The target was an integron gene cassette protein from an uncultured bacterium.

Target sequence: MKKFLSLMLGIISLNNVAYADDTFANLVIKMNGAGNNNTYFLCVEEGVGCVSIEAANHGRIYPLNPGTVENIVLINTRTLREYPTPLPASCAKPVNANQTLTMKGSIVKEANDKVYIRDLKCSVG

Starting minibinder: MREAFREAREKYGITSEDIKKYIKLLKGIKRYPEDEDFSLRQLNENLPFLRDVRPSEIDELIEFLEEVLEEEER

This is the structural model for those sequences.
């Protein structure tokens, strides 16, 4: 009974101070490289956290702070090794609230534990 | 949780850098709750320290790990 009122007050508080759910852009990630789906997470926003590549490939839509993505990092969750990934110009675009940034590419593992995203490309729509 | 953490840290050789990465991964689960089943299962399977972590324990674990890092930087 009173849980509903507490939720309403929390929502009102967020709306009065900052944009609530409507202040986010949307992030979609689709990565090939089937042999590494359950190993890698992708970190798109510093200080926010990382998403599972396996989960993202099921068509998840993630909240993204509006702005321009500056860095992305793959992390191997078995070794905790991090792989900063070069960000192409198509991914360095401003993303406004309610727009969707779609990141696509292929995760490639080469010799000497070199991991990167081949053909990384983004679109905003 | 502190005593179990001390034992796990010694057993698995968990560094301060590892703790930062654990926090980053766990925050992702809380930020992206639609992924909880996938992401936590992957972490449980892939990282022995996180093997028995349940969804209800994530917020407390993040806070604890942040406290550990803060104490070490003093």

All structures and outcomes here were computed, and none was checked by experiment.

Design 1 changed the starting binder's Tyr22 to His, Tyr32 to Leu, Phe38 to Asn and Leu43 to Phe. In summary, it was a large predicted setback. In the parent, the best design so far, Tyr22 had touched the target's Leu80, Tyr32 its Cys50, Val51, Tyr62 and Pro63, Phe38 its Glu54, Ala55 and His58, and Leu43 its Phe41 and Thr77. The variant could not be placed reliably, so no single edit could be blamed.

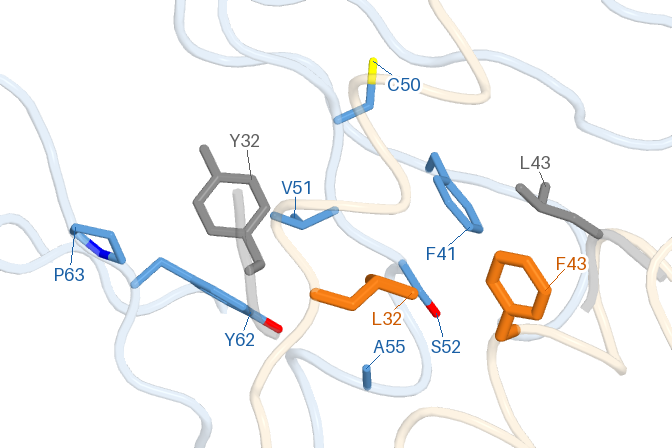
Tyr32 to Leu and Leu43 to Phe, overlaid on the parent's pose near target Phe41 and Tyr62, with old side chains gray, new ones orange and target residues blue. Throughout, dashed lines are the polar contacts of just the one model drawn; some don't hold up in repeat predictions, and the text doesn't count them.

Design 2 changed only Leu25 to Glu, and predicted affinity fell sharply. From the binder's second helix, leucine had packed against the target's Phe41, Ile75 and Thr77. With glutamate, no dependable complex emerged. Burying a charge costs it its surrounding water, and this largely greasy patch probably offered little in return.

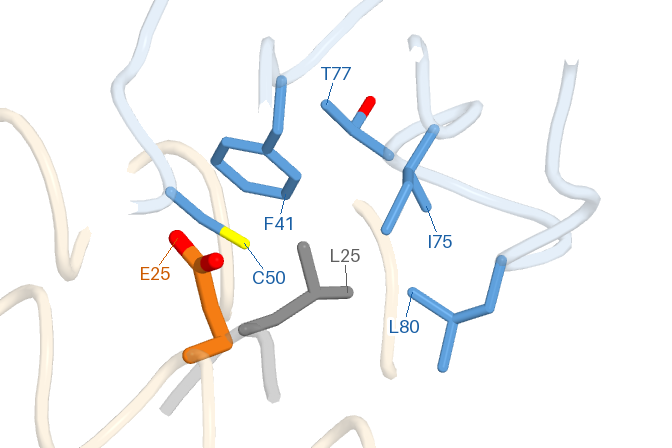
Leu25 to Glu, with target Phe41, Ile75 and Thr77.

Design 3 changed Tyr32 to Trp, making for a worse predicted binder. This loop residue kept tyrosine's partners, added the target's Leu27, Val44, Val48 and Gly49, and hydrogen-bonded to its Pro63 backbone. However, the binder's Tyr22, Lys24 and Leu25 each lost a contact. The larger ring may have gained its local fit by unseating the second helix.

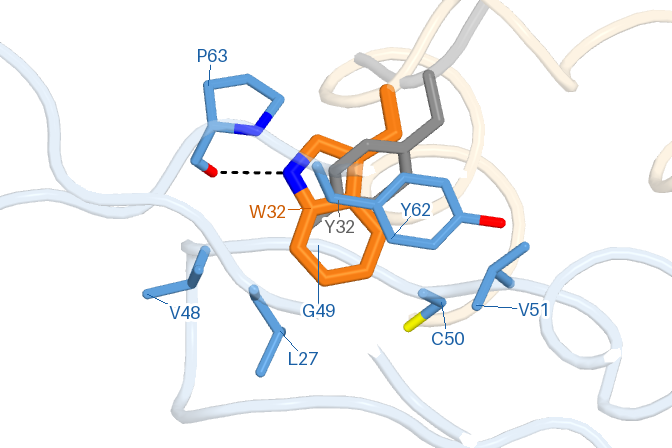
Tyr32 to Trp, with target Cys50, Val51, Tyr62 and Pro63.

Design 4 changed Lys21 to Arg, Phe38 to Tyr and Asn46 to Phe. Modelled binding moved far downward, and the binder's placement became uncertain. Asn46, in the third helix, had hydrogen-bonded to the target's Thr77, Arg78 and Asn38 backbone. A phenyl ring cannot make such bonds, a plausible cause, though the other edits may have contributed.

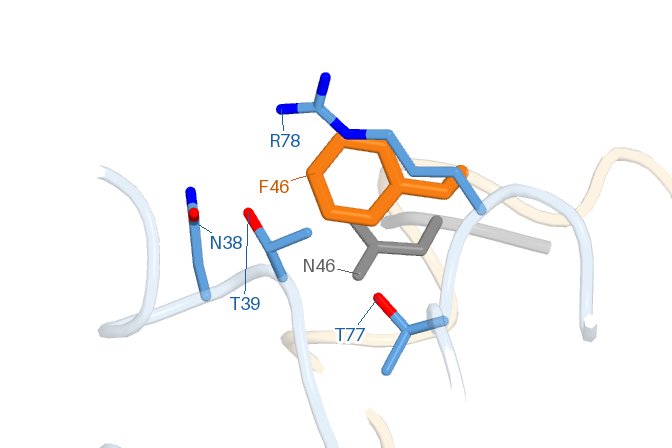
Asn46 to Phe, with target Asn38, Thr77 and Arg78.

Design 5 changed Lys21 to Arg, Glu34 to Leu, Phe38 to Met and Asn46 to Ala. The result was a severe predicted setback, with no trustworthy pose. Lys21 had lain against the target's Ile75, Leu80 and Glu82, and Glu34 had made a backbone hydrogen bond with its Arg60. Like design 4, this one both introduced Arg21 and removed Asn46, leaving their effects entangled.

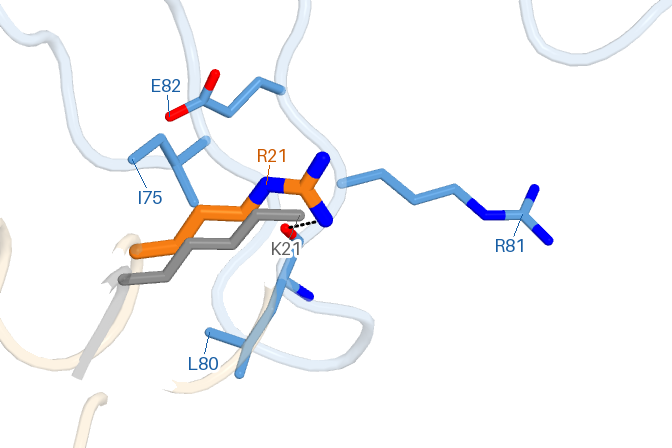
Lys21 to Arg, with target Ile75, Leu80 and Glu82.

Design 6 changed Tyr22 to Leu, Arg31 to Trp and Asp35 to Ala. Expected affinity dropped steeply. Trp31 extended arginine's contact with the target's Val48 to Phe24 and Gly49, but Leu22 hardly reached target Leu80. Ala35 gave up aspartate's salt bridge to target Arg60 and hydrogen bond to Tyr62. The added packing apparently could not repay those losses.

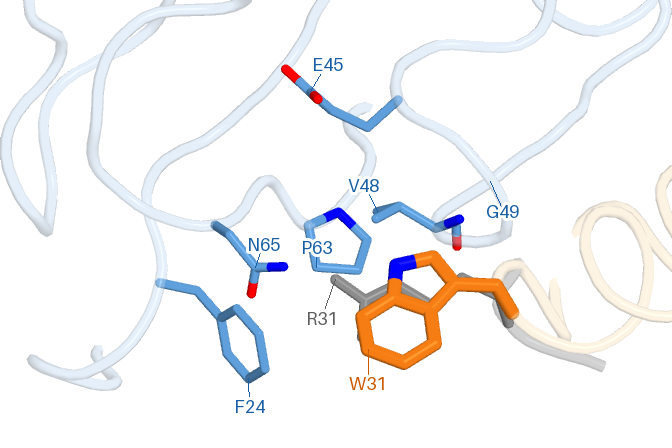
Arg31 to Trp, with target Phe24, Val48 and Gly49.

Design 7 changed Tyr22 to Met, Lys24 to His and Phe38 to Pro, giving a much worse predicted binder. Met22 only grazed the target's Leu80, His24 lacked lysine's salt bridge to its Glu82, and Pro38 retained only its Ala55. The binder also shifted on the target. Proline has no backbone amide hydrogen to donate and may have distorted the third helix.

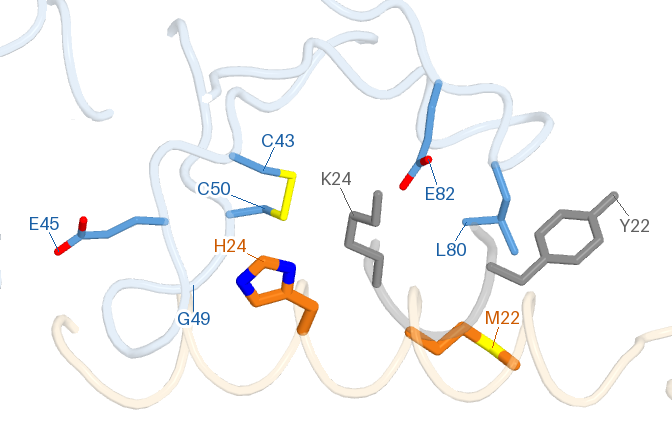
Lys24 to His and Tyr22 to Met, with target Cys50, Leu80 and Glu82.

Design 8 changed Lys21 to Thr, Phe38 to Glu and Asp59 to Ser. Modelled binding moved upward, and this became the parent. Thr21 kept lysine's packing partners but traded a hydrogen bond to the target's Leu80 backbone for one to its Glu82. Glu38 hydrogen-bonded to target His58, despite sitting near the like charge of target Glu54. Ser59, like the aspartate before it, made no lasting contact. The new hydrogen bonds may have helped, but no edit was tested alone.

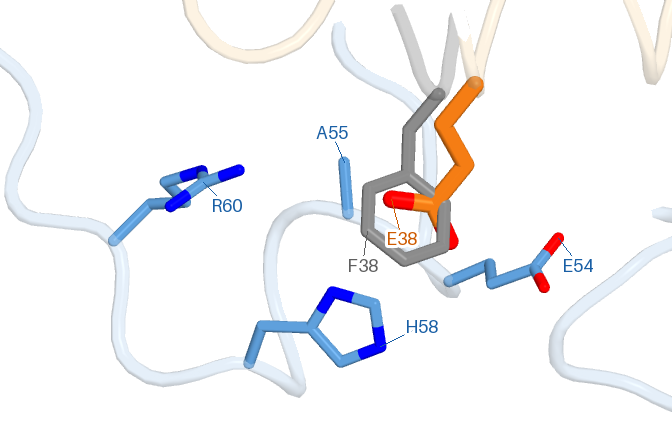
Phe38 to Glu, with target Glu54, Ala55 and His58.

Design 9 changed Tyr22 to Gln, Asp35 to Gly and Phe49 to Tyr. Overall, it was a major predicted setback. Gln22 lost most of its contact with the target's Leu80, which position 49 merely brushed with either ring. Gly35 could not bond to target Arg60 and Tyr62 as aspartate had, and glycine also tends to loosen helices. As in design 6, changes at 22 and 35 were confounded.

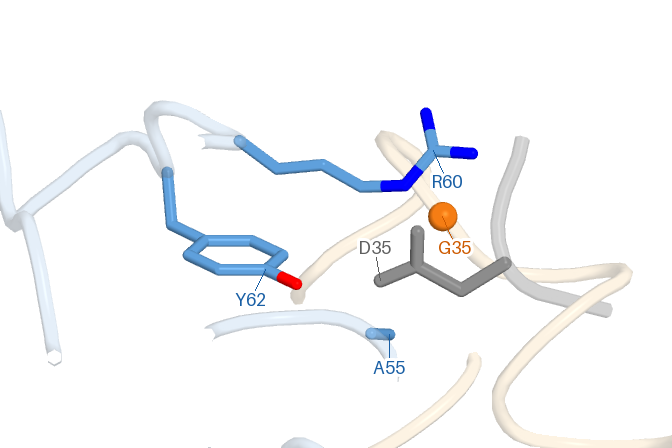
Asp35 to Gly, with target Ala55, Arg60 and Tyr62.

Design 10 changed only Glu36 to Ala. Predicted affinity rose, and the edit was carried forward. Neither residue touched the target consistently, so contacts did not explain the gain. Alanine favors helices and might have steadied the binder's third one.

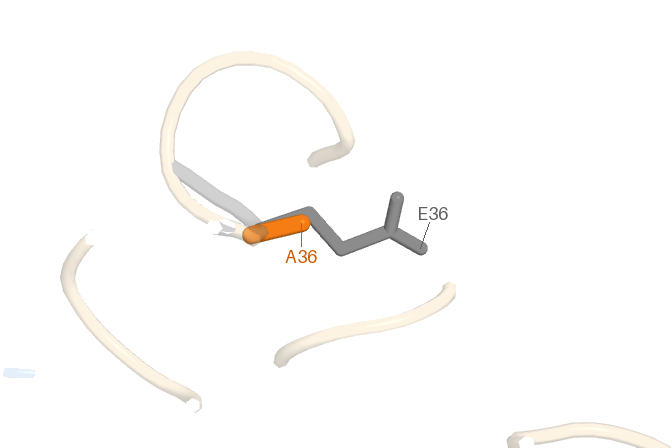
Glu36 to Ala, with no target residue close enough to draw.

Design 11 changed Asp18 to Glu, Glu34 to Gln, Asn44 to Gln and Pro55 to Leu. These made for a better predicted binder, which became the parent. Glu18 stayed against the target's Leu80, while Gln34 packed against its Arg60 and hydrogen-bonded to its Ile61 backbone, replacing the earlier bond to Arg60. Positions 44 and 55 remained off the interface. The binder's Lys24 and Leu25 gained packing, although its Glu38 lost the bond to target His58. The second helix may have seated better, but credit belonged to the edits as a group.

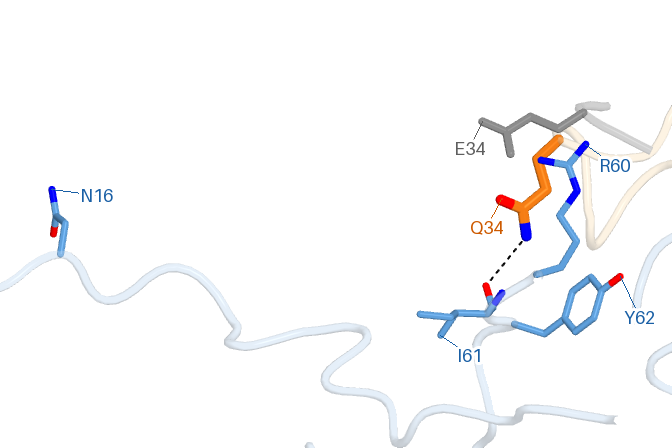
Glu34 to Gln, with target Arg60, Ile61 and Tyr62.

Design 12 changed Asp35 to Tyr, and computed binding moved downward. The ring rested against the target's Arg60 and Tyr62 but lost the salt bridge and hydrogen bond to them. The binder's Gln34 also lost its bond to target Ile61. This lone edit suggested that the site preferred a small, negatively charged partner to an aromatic one.

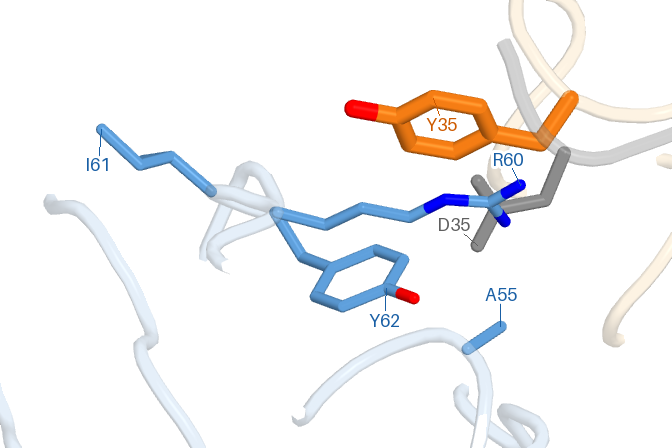
Asp35 to Tyr, with target Arg60, Ile61 and Tyr62.

Design 13 changed Asn46 to Ser. It amounted to a large predicted setback. Serine still touched the target's Arg78 but made none of asparagine's hydrogen bonds, and the binder's neighboring Leu47 lost target Thr77. An amide donates and accepts bonds through separate atoms, and the shorter hydroxyl probably could not span the same partners. Losing Asn46 might therefore have been enough to undermine designs 4 and 5.

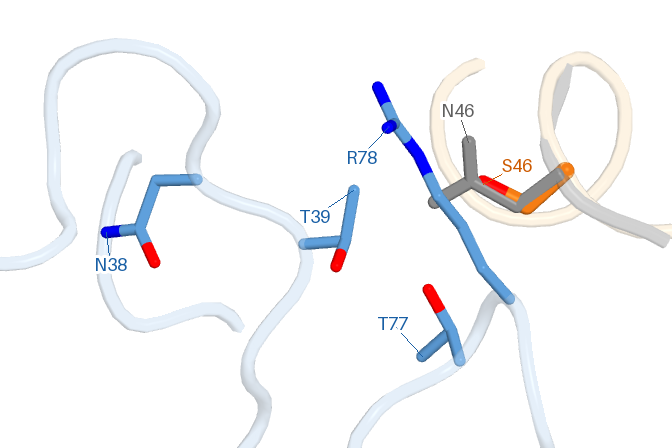
Asn46 to Ser, with target Asn38, Thr77 and Arg78.

Design 14 changed Thr21 to Ser, Tyr22 to Phe, Leu43 to Arg and Asn46 to Lys. Predicted affinity fell a long way, and no convincing pose remained. Arg43 put a charge where leucine had met the target's Phe41 and Thr77, and Lys46 replaced the bonding amide with a positive charge near target Arg78. Either could have masked the subtler edits at 21 and 22.

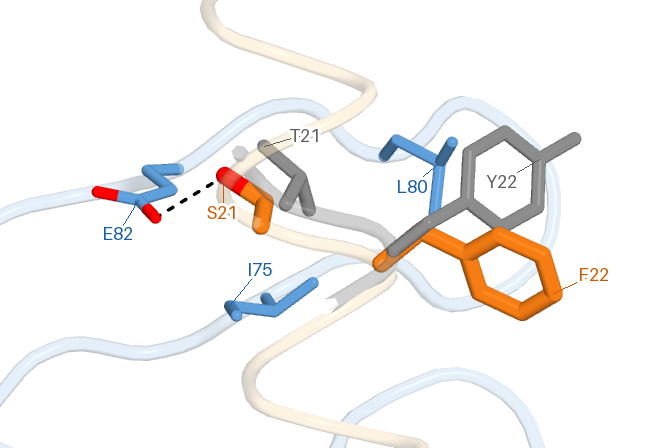
Thr21 to Ser and Tyr22 to Phe, with target Ile75, Leu80 and Glu82.

Design 15 changed Tyr22 to Leu, Lys27 to His and Gly28 to Phe, yielding a far worse predicted binder. Leu22 again scarcely met the target's Leu80, and His27 lost lysine's faint contacts. Where glycine had just skimmed the surface, Phe28 pressed against target Phe41, Gly49, Cys50 and Val51. The binder's Lys24 and Leu25 lost packing partners, so the new bulk may have displaced their helix.

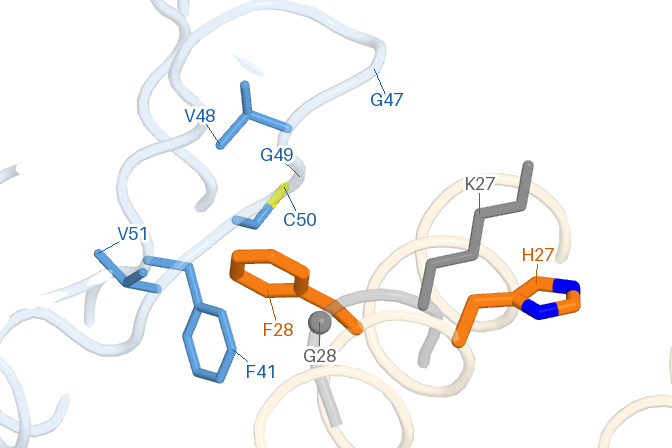
Gly28 to Phe and Lys27 to His, with target Phe41, Gly49, Cys50 and Val51.

Design 16 changed Lys24 to Met, and modelled binding went down. Lysine had packed against the target's Ile75 and Glu82 and formed a salt bridge with the latter. Methionine, similarly long but neutral, lay against target Cys50 instead. The positive charge likely held this side chain in place.

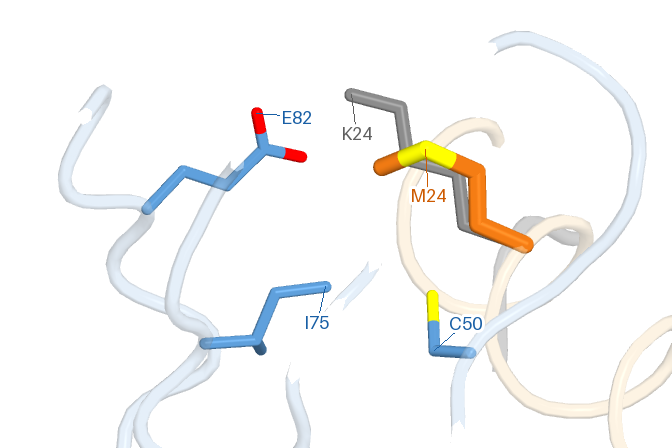
Lys24 to Met, with target Cys50, Ile75 and Glu82.

Design 17 changed Lys24 to Ile, Asp35 to Gly and Leu43 to Trp. In sum, it was a heavy predicted setback, without a reliable placement. The edits removed the charged partners of the target's Glu82 and Arg60 and introduced a bulky ring where leucine had met its Phe41. Any of these could have contributed.

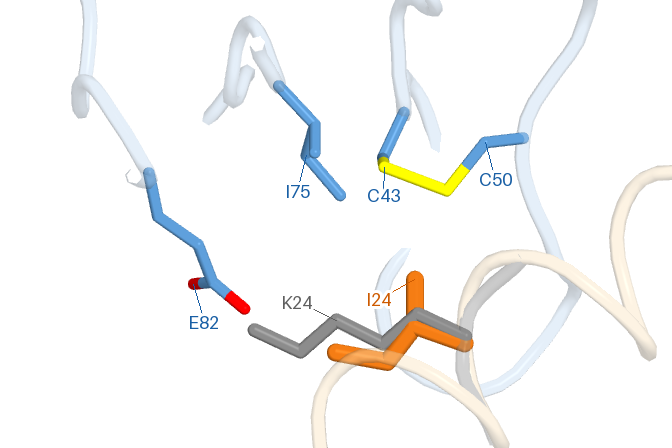
Lys24 to Ile, overlaid on the parent's pose near target Ile75 and Glu82.

The best overall was design 11, with a confidently modelled interface and far better predicted binding than the start. It carried Asp18 to Glu, Lys21 to Thr, Glu34 to Gln, Glu36 to Ala, Phe38 to Glu, Asn44 to Gln, Pro55 to Leu and Asp59 to Ser.

Final sequence: MREAFREAREKYGITSEEIKTYIKLLKGIKRYPQDADESLRQLQENLPFLRDVRLSEISELIEFLEEVLEEEER

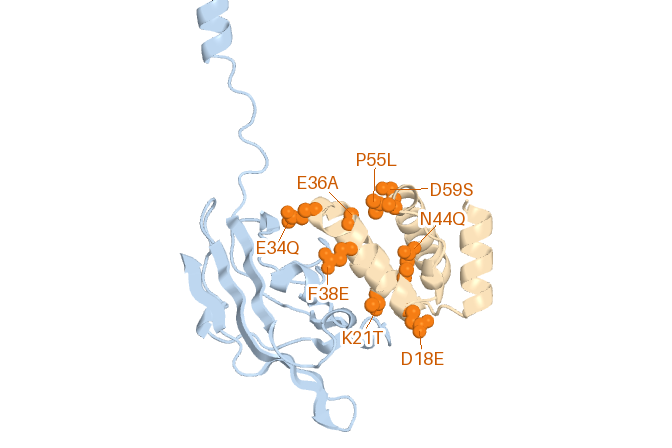
The final complex, with the target pale blue, the binder pale orange and side chains differing from the start as orange spheres.

The predictions favored a hydrophobic center flanked by well-matched polar groups. Single edits gave the clearest evidence, supporting a nonpolar leucine at binder position 25 against target Phe41, Ile75 and Thr77, and an asparagine amide at 46 for target Asn38, Thr77 and Arg78. They also supported a positive Lys24 opposite target Glu82, a negative Asp35 opposite target Arg60 and Tyr62, tyrosine over tryptophan at 32, and alanine at 36, away from the interface.

Evidence from grouped edits was weaker. It favored keeping the binder's Tyr22 against target Leu80, Leu43 against target Phe41 and Thr77, and a small residue at 28, while polar Thr21, Gln34 and Glu38 appeared in improved designs. The predictions argued against burying charge in the central patch, removing the salt bridges or the Asn46 amide, and adding large rings whose extra contacts came at the expense of existing ones.